# A nanobody against a BHLH domain-containing protein from Onchocercidae

Target sequence: MLRAEAEKSDSEQGKVLTKKANKPLMERKRRARINKCLLEMRQMLVDDNRNGSPNYSKWEKADILEMSVDYIRQLKRRIAVNSKAKQPFSLPYFVDGFSNCVREMQNYTLLEKWSADMREYNSRLTSHLTARLQLFLNEPIMKVTVKQQ

Starting nanobody (VHH) sequence: QVQLVESGGSLVQPGGSLRLSCAASGRGVIIETVGWFRQAPGKEREFVAAIRLSRGYTNYADSAKGRFTLSRDNTKNTVYLQMNSLKPDDTAVYYCAAIAYDLNSPLGINKEYWGQGTQVTVSS

Computed backbone of the complex, before any changes:
């Protein structure tokens, strides 16, 4: 433990204490930098994740970190998939493909001999997929990708 | 808004015939598939017949094959179910259902619509 950069100003009531005082100050600066990053991460998660999570003021540091890790993992999986494609990702083409799949599932419920329960299940499933597409389109990485194209 | 209106249900004797109509009303929609379903008292709703309008593909329940025929009038957004050789077991409320593309849908996803039903009664 060393530090010589004392508060050479008047706090020198004991040079031994001066060395100890520098260490706590550096720790406070580190904590402040960490807290600033956490605040920015929370802000980015809130701005782009409008999924109906209304009580942001109660998110603790661990919650922010866990959500950030999960989000980064999700983004890395998407990037890895896209980098293996021979052509750039096209959001309009993706939306068309996704929507066509949902439309075919909807049409299928009326074309075949399914029980009423199975048709109702498929209707809930297609509604769920539609909602997931909307959430996907509102994610931060999708907004950045669309703007760069 | 899309509304489906069934018509043509009535009381008929065994061996008789009826023609049901399913008319879609509403601006800004394209009907892709129409199905007929029926529900007898105390039973679950069951599939009767369906047609995919763009391809003319039809499918019939076994109980309907040879007796019921789907047809369409694309100029009127109307599908018809011609029911011949009716039996007492055909007594039910008949429902029309449709899958339609709403031109105002931001995602291009279809919606499912149901009519309120028309009563068919076959009894001597």

The site on this BHLH domain-containing protein is mostly helical. It mixes hydrophobic target residues, such as Leu110, Leu111 and Leu133, with polar and charged ones, such as Arg103, Glu104, Gln106 and Asn107.

All structures and binding effects described here are predictions, and none has been measured. Numbering runs sequentially along each chain and follows no antibody scheme. Edited residues always belong to the binder, and each mutant is built on the running best and compared with it.

## CDR3 and CDR2 along the target helix

What happens when Ile99 in CDR3 changes to Leu? The starting design has no reliable placement on the target, so Ile99 has no contacts to describe. The mutant outperforms the start in silico and becomes the running best. Leu99 rests against target Gln106, Asn107 and Leu110. The two side chains are the same size, so moving the branch away from the backbone may improve the fit.

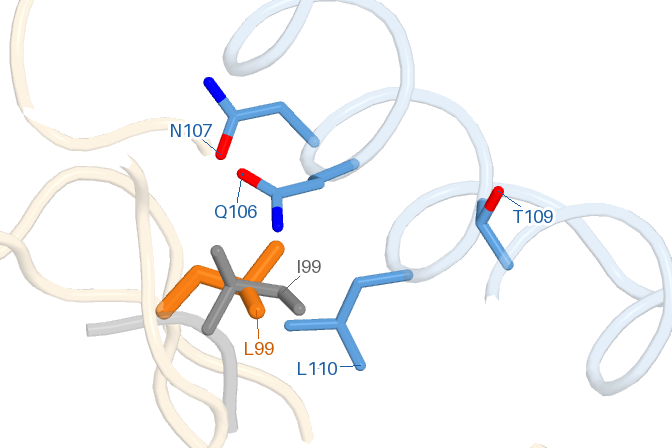
Ile99 (gray) to Leu (orange), with target Gln106, Asn107, Thr109 and Leu110 in blue. Each close-up shows one of several predicted models, with close polar atoms joined by dashes; the text goes by what most predictions agree on, which may be fewer bonds.

How do Tyr57 to Phe, Gly108 to Tyr and Asn110 to Gln fare together? Tyr57 touches target Leu111, and the Gly108 backbone hydrogen-bonds to target Arg103. Asn110 lies against target Arg103 and Gln106, with a backbone hydrogen bond to Gln106 and another bond to Asn107. In silico, the mutant underperforms by a wide margin and has no dependable pose. A longer side chain at 110 could upset those bonds, but no edit is tested separately.

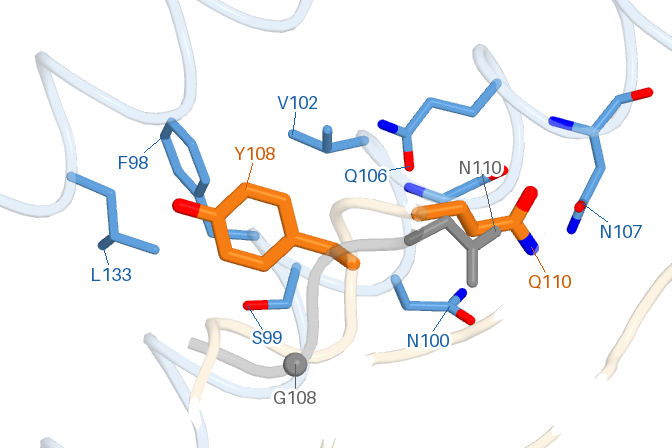
Asn110 to Gln and Gly108 to Tyr, overlaid on the earlier pose near target Ser99, Arg103, Gln106 and Asn107.

What about Arg52 to Lys, Tyr57 to Phe and Leu99 to Val? In CDR2, Arg52 forms a salt bridge with target Glu104 and touches Asn107, while Tyr57 meets target Leu111. Leu99 covers target Gln106, Asn107 and Leu110. This combination greatly underperforms in silico and cannot be placed with confidence. Each edit is conservative, yet their small losses of reach may add up.

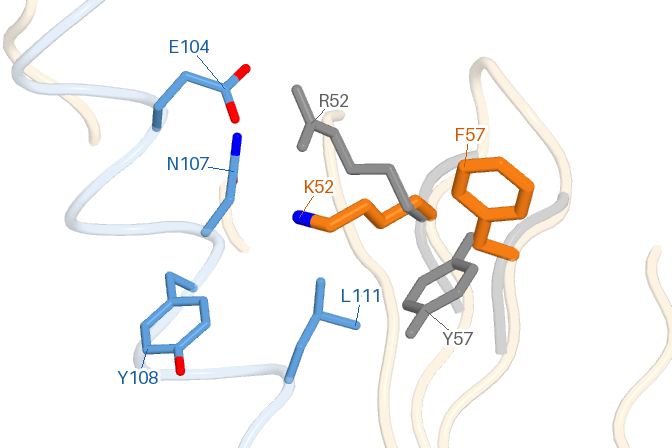
Arg52 to Lys and Tyr57 to Phe on the earlier pose, beside target Glu104, Asn107 and Leu111.

What follows from Ile31 to Val, Arg52 to Asp and Gly108 to Gln? Ile31 in CDR1 has no consistent contact, Arg52 meets target Glu104 and Asn107, and the Gly108 backbone bonds to target Arg103. The mutant roughly matches the running best in silico and is not kept. Asp52 touches target Leu111, Gln108 retains the backbone bond, and binder Arg55 takes over the salt bridge to target Glu104, which may cushion the charge reversal.

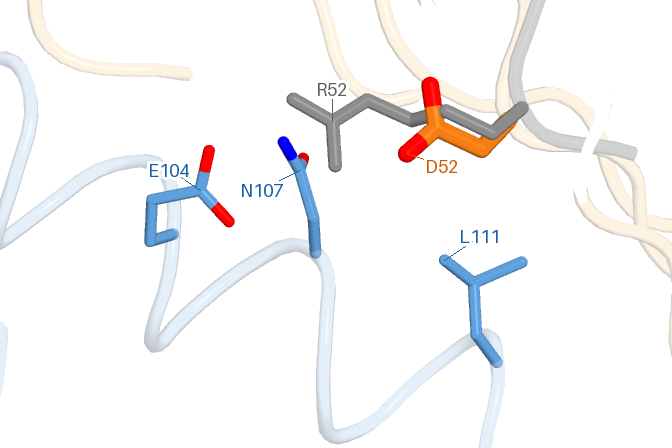
Arg52 to Asp, with target Glu104, Asn107 and Leu111.

## Around target Arg103, Leu110 and Leu111

What does Tyr101 to Asp do? This CDR3 tyrosine leans on target Arg103. The mutant underperforms heavily in silico, leaving no trustworthy pose. An acid might seem a natural partner for arginine, but the result suggests that a broad aromatic ring serves better here than a short, charged side chain.

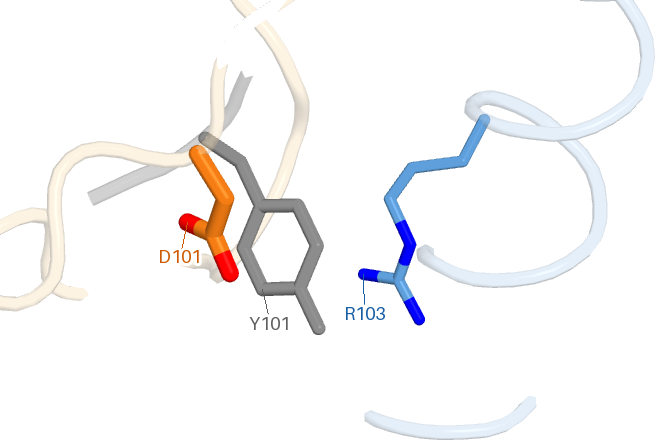
Tyr101 to Asp beside target Arg103.

How does the design respond to Gly35 to His? Gly35 in CDR1 only grazes target Leu110. The mutant underperforms in silico. His35 presses on that leucine, but the pose shifts. Binder Phe37 loses target Leu110, while binder Thr33 loses target Leu111 and trades its hydrogen bond to target Asn107 for simple packing. The added bulk probably displaces more than it contributes.

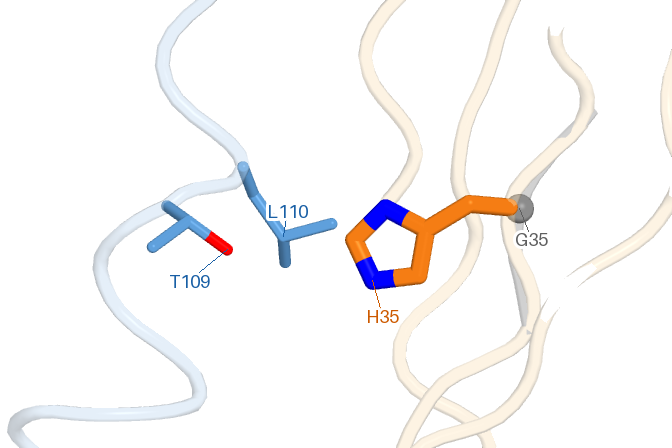
Gly35 to His near target Thr109 and Leu110, with the old binder overlaid on the new pose.

Where do Ala50 to Met, Ile51 to Met and Asn110 to Gln lead? In CDR2, Ala50 sits against target Leu111 and Ile51 just brushes it. Asn110 engages target Arg103, Gln106 and Asn107. The mutant underperforms severely in silico, with no settled placement. Crowding at position 50 and disturbed hydrogen bonds at 110 are both plausible causes.

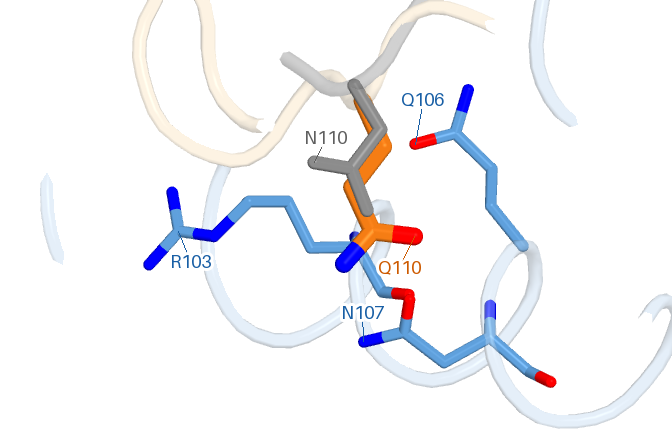
Asn110 to Gln on the earlier pose, with target Arg103, Gln106 and Asn107.

## CDR3 across the helical surface

What comes of Leu99 to Tyr, Leu107 to Val and Asn110 to Gln? Leu99 touches target Gln106, Asn107 and Leu110, and binder Asn110 bonds to the first two. Leu107 contacts target Leu133 and Gln134 and makes a backbone hydrogen bond to target Ser99. This mutant also greatly underperforms in silico and lacks a reliable pose. Three such losses now share Gln110, which makes it a suspect, though it always comes with other edits.

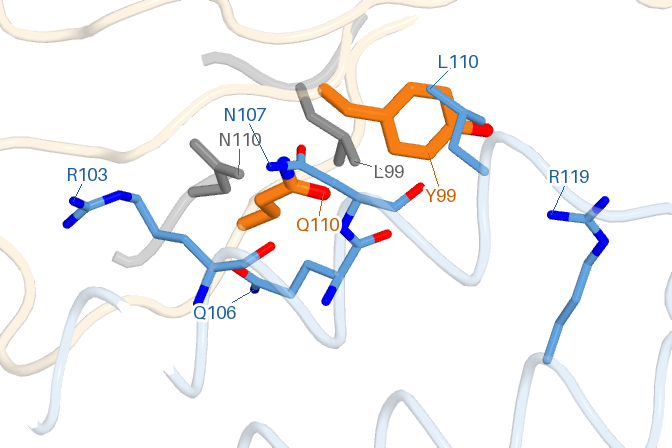
Leu99 to Tyr and Asn110 to Gln on the earlier pose, near target Arg103, Gln106, Asn107 and Leu110.

What is the effect of Gly108 to Arg? The glycine hydrogen-bonds to target Arg103 through its backbone. In silico, the mutant outperforms the running best, so Arg108 is carried forward with Leu99. The backbone bond persists and the pose shifts. No new contact explains the gain, although replacing a flexible glycine may steady the loop.

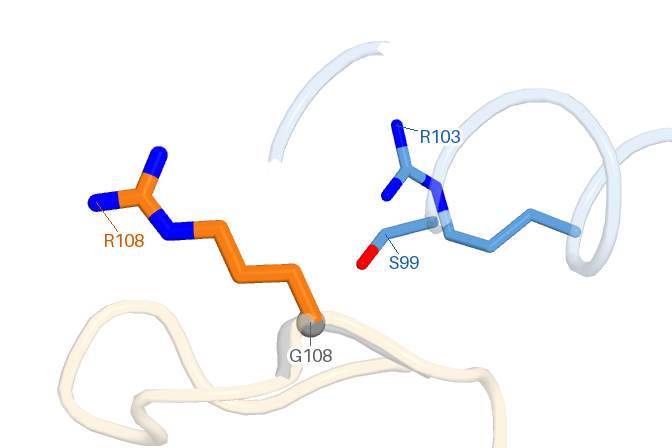
Gly108 to Arg, with target Ser99 and Arg103.

How does Leu99 to Asn fare? The leucine lies across target Gln106, Asn107 and Leu110. The mutant underperforms sharply in silico, and its placement becomes uncertain. Asparagine is similar in size but polar, so in these surroundings it apparently fails to make up for the lost hydrophobic packing.

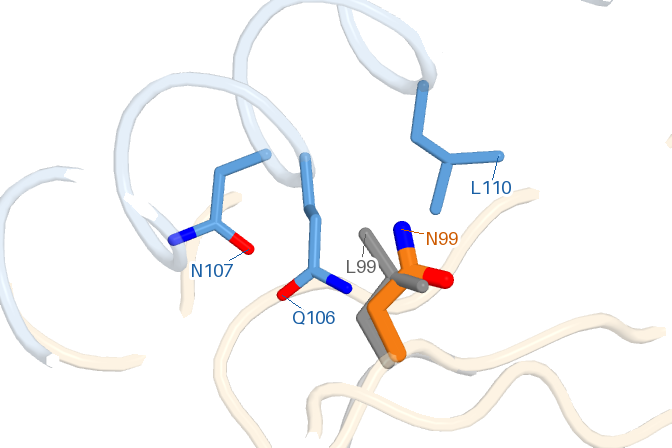
Leu99 to Asn on the earlier pose, beside target Gln106, Asn107 and Leu110.

And Ile109 to Val? Ile109 rests on target Ser99 and Val102. By a large margin, the mutant underperforms in silico, and no convincing pose remains. Valine is only one carbon smaller, which suggests that the loop, as it stands, depends on a close fit here.

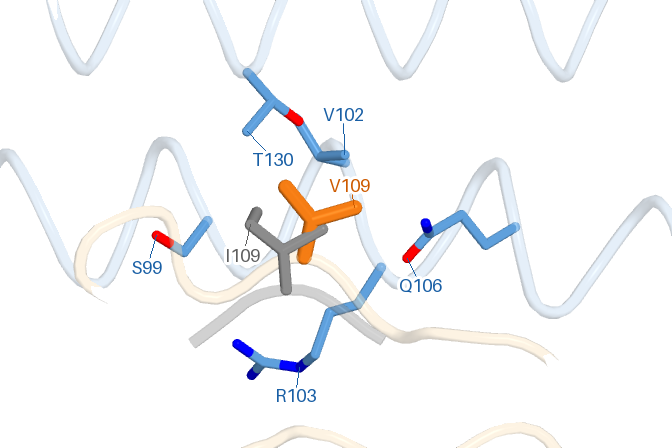
Ile109 to Val on the earlier pose, near target Ser99, Val102 and Thr130.

What if Pro106 to Arg, Leu107 to Ile and Ile109 to Val come together? Pro106 skims target Val95, Leu107 touches target Leu133 and Gln134, and Ile109 meets target Ser99 and Val102. The mutant outperforms the running best in silico, and all three edits are kept. In a shifted pose, Arg106 and Ile107 both reach target Leu137, while positions 107 and 109 retain their packing partners. Binder Ala50 loses target Leu111, and binder Tyr60 loses a backbone bond to target Lys113. Since Val109 alone does poorly, its new neighbors probably reseat the loop in a way that accommodates it.

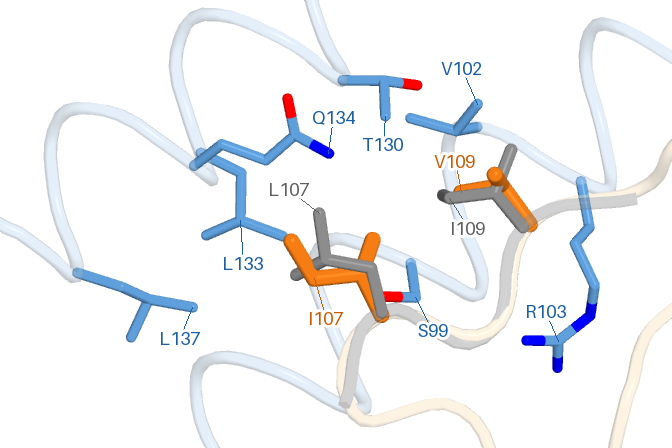
Leu107 to Ile and Ile109 to Val, with target Ser99, Val102, Leu133, Gln134 and Leu137.

How does Leu99 to Asn behave with this revised loop? Leu99 still contacts target Gln106, Asn107 and Leu110. Once more the mutant greatly underperforms in silico, without a dependable pose. The leucine's packing still seems to matter despite the edits farther along CDR3.

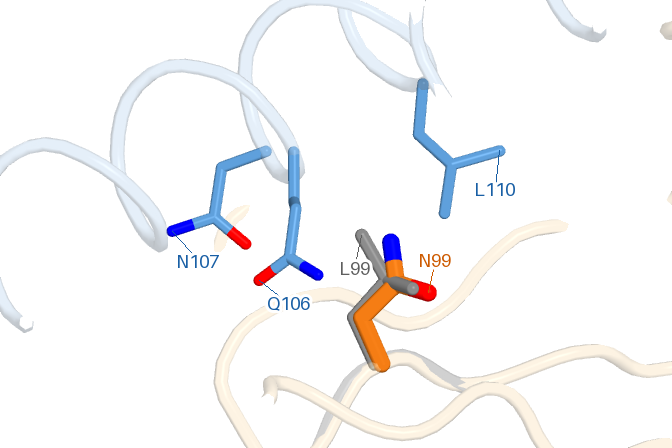
Leu99 to Asn overlaid on the preceding pose, with target Gln106, Asn107 and Leu110.

What does Arg108 to His change? Arg108 bonds to target Arg103 through its backbone. The mutant is about level with the running best in silico, and Arg108 stays. His108 keeps the bond, as every residue with a defined pose here does, so the backbone appears to be the main point of contact. Elsewhere, binder Arg106 gains a hydrogen bond to target Asn138 and binder Val109 reaches target Thr130. Perhaps offsetting this, binder Lys65 nears the like-charged target Lys113, and binder Asn110 loses its packing against target Gln106.

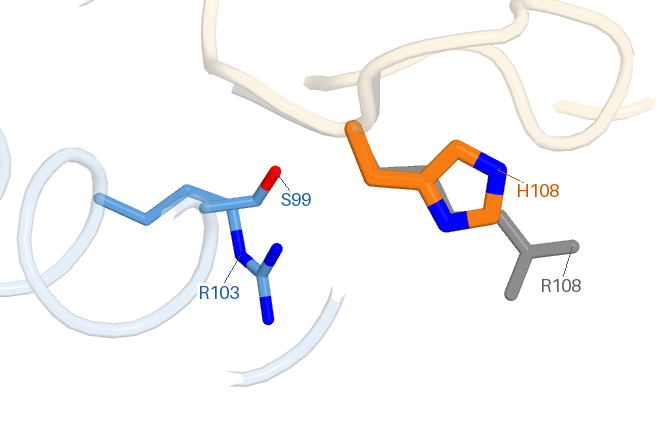
Arg108 to His beside target Ser99 and Arg103.

## Contacts from all three CDRs

What results from Glu32 to Gln, Thr33 to Glu and Ile107 to Tyr? In CDR1, Glu32 forms a salt bridge with target Arg103 and a hydrogen bond with target Asn107. Thr33 also bonds to that asparagine and touches target Leu110. Ile107 lies against target Leu133, Gln134 and Leu137. The mutant underperforms drastically in silico and cannot be reliably placed. The lost salt bridge, a charge beside a leucine or the bulky ring could each contribute.

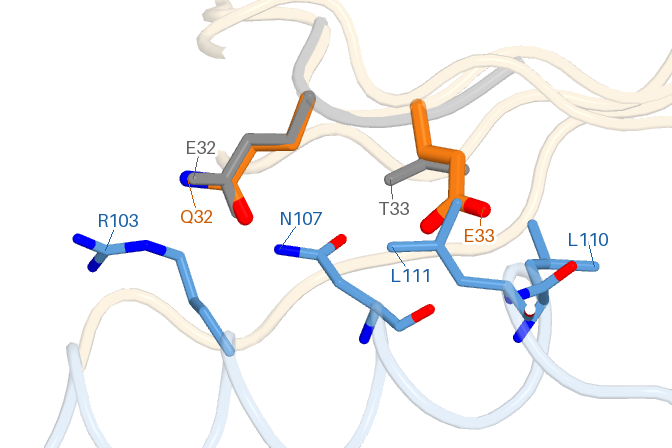
Thr33 to Glu and Glu32 to Gln on the earlier pose, near target Arg103, Asn107, Leu110 and Leu111.

How do Thr33 to Val, Arg52 to Tyr and Leu99 to Asn combine? Thr33 contacts target Asn107 and Leu110. Arg52 pairs with target Glu104 and touches Asn107 and Leu111, and Leu99 covers target Gln106, Asn107 and Leu110. The mutant outperforms the running best in silico and replaces it.

Val33 nestles against target Asn107, Leu110 and Leu111, while Tyr52 hydrogen-bonds to target Glu104 and rests on Leu111. Asn99 bonds to target Asn107 and the Gln106 backbone, still touching Leu110. Binder Phe47 gains contact with target Leu111, Glu112 and Lys113, though binder Glu32, Ala50 and Asn59 each lose some packing. Asn99 does poorly twice on its own, so context matters. Removing the Thr33 hydroxyl may free target Asn107 to pair with it, but no mutant isolates that effect.

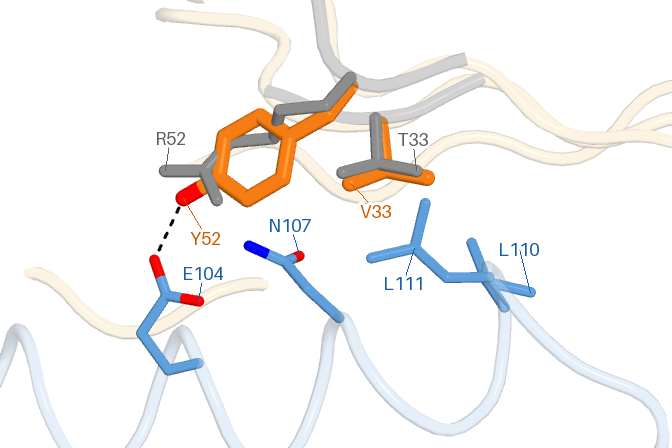
Arg52 to Tyr and Thr33 to Val near target Glu104, Asn107, Leu110 and Leu111, with the old binder on the new pose.

What happens with Arg106 to Pro, Ile107 to Leu and Arg108 to Gly, all starting residues? Arg106 now only brushes target Val95, Ile107 contacts target Leu133, Gln134 and Leu137, and the Arg108 backbone bonds to target Arg103. In silico, the mutant underperforms by a wide margin. Leu107 makes a backbone bond to target Ser99 but misses Leu137, and binder Val109 loses its contact with target Ser99. Reduced packing and a more flexible loop may share the blame.

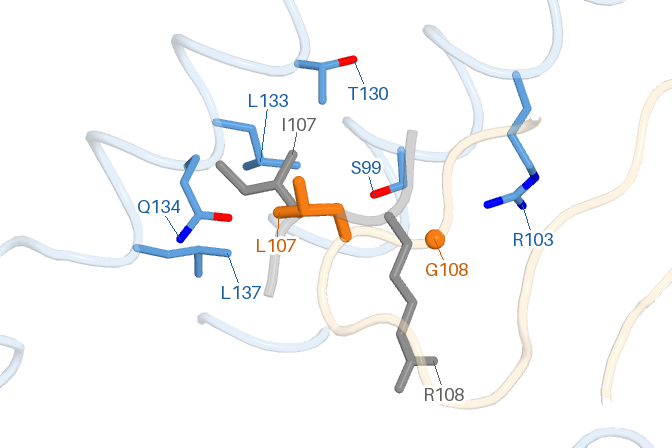
Ile107 to Leu and Arg108 to Gly, with target Ser99, Arg103, Leu133, Gln134 and Leu137.

What about Ile30 to Leu, Ile31 to Asn and Tyr101 to Leu? Neither CDR1 isoleucine touches the target consistently, while Tyr101 lies on target Arg103. The mutant strongly underperforms in silico and has no secure pose. Losing the ring is a likely cause, in line with the Asp101 result, though the CDR1 edits could also alter that loop's shape.

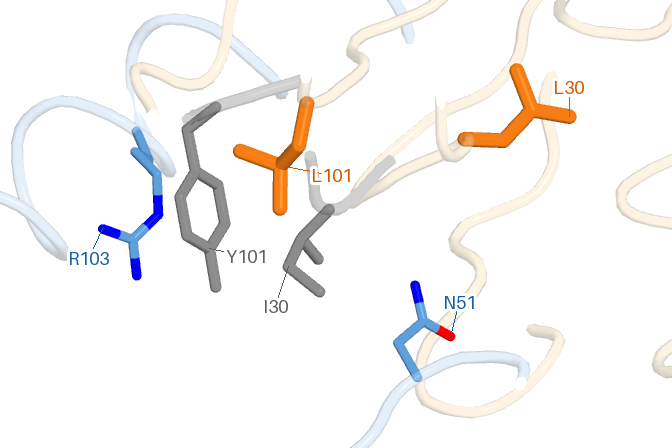
Tyr101 to Leu and Ile30 to Leu on the earlier pose, with target Asn51 and Arg103.

## The whole interface

The overall best is the mutant that adds Val33, Tyr52 and Asn99 to Arg106, Ile107, Arg108 and Val109. It far outperforms the starting design in silico, and its interface is predicted with confidence.

Its sequence: QVQLVESGGSLVQPGGSLRLSCAASGRGVIIEVVGWFRQAPGKEREFVAAIYLSRGYTNYADSAKGRFTLSRDNTKNTVYLQMNSLKPDDTAVYYCAANAYDLNSRIRVNKEYWGQGTQVTVSS

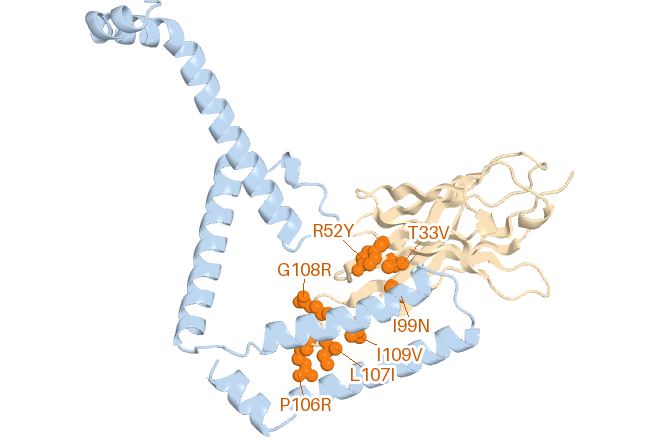
The final complex, with the target pale blue, the binder pale orange and side chains that differ from the start as orange spheres.

What does this target want from a binder? The predictions favor hydrophobic cover for target Leu110 and Leu111, supplied by binder Val33, Ala50, Ala97 and the framework residues Phe37 and Phe47. They also favor branched hydrophobic side chains in CDR3, with Ile107 on target Leu133 and Leu137 and Val109 on target Val102. Between those two, arginine or histidine at 108 appears preferable to glycine.

At the polar center, the favored design has an acid at 32 and an aromatic ring at 101 for target Arg103, and a hydrogen-bond donor at 52 for target Glu104. Asparagines at 99 and 110 bond to target Gln106 and Asn107, while binder Glu112 pairs with target Arg119.

The predictions argue against replacing Tyr101, adding bulk at 35 and, less certainly, lengthening Asn110. They favor Asn99 and Val109 only alongside their companion edits, so neither should be introduced alone.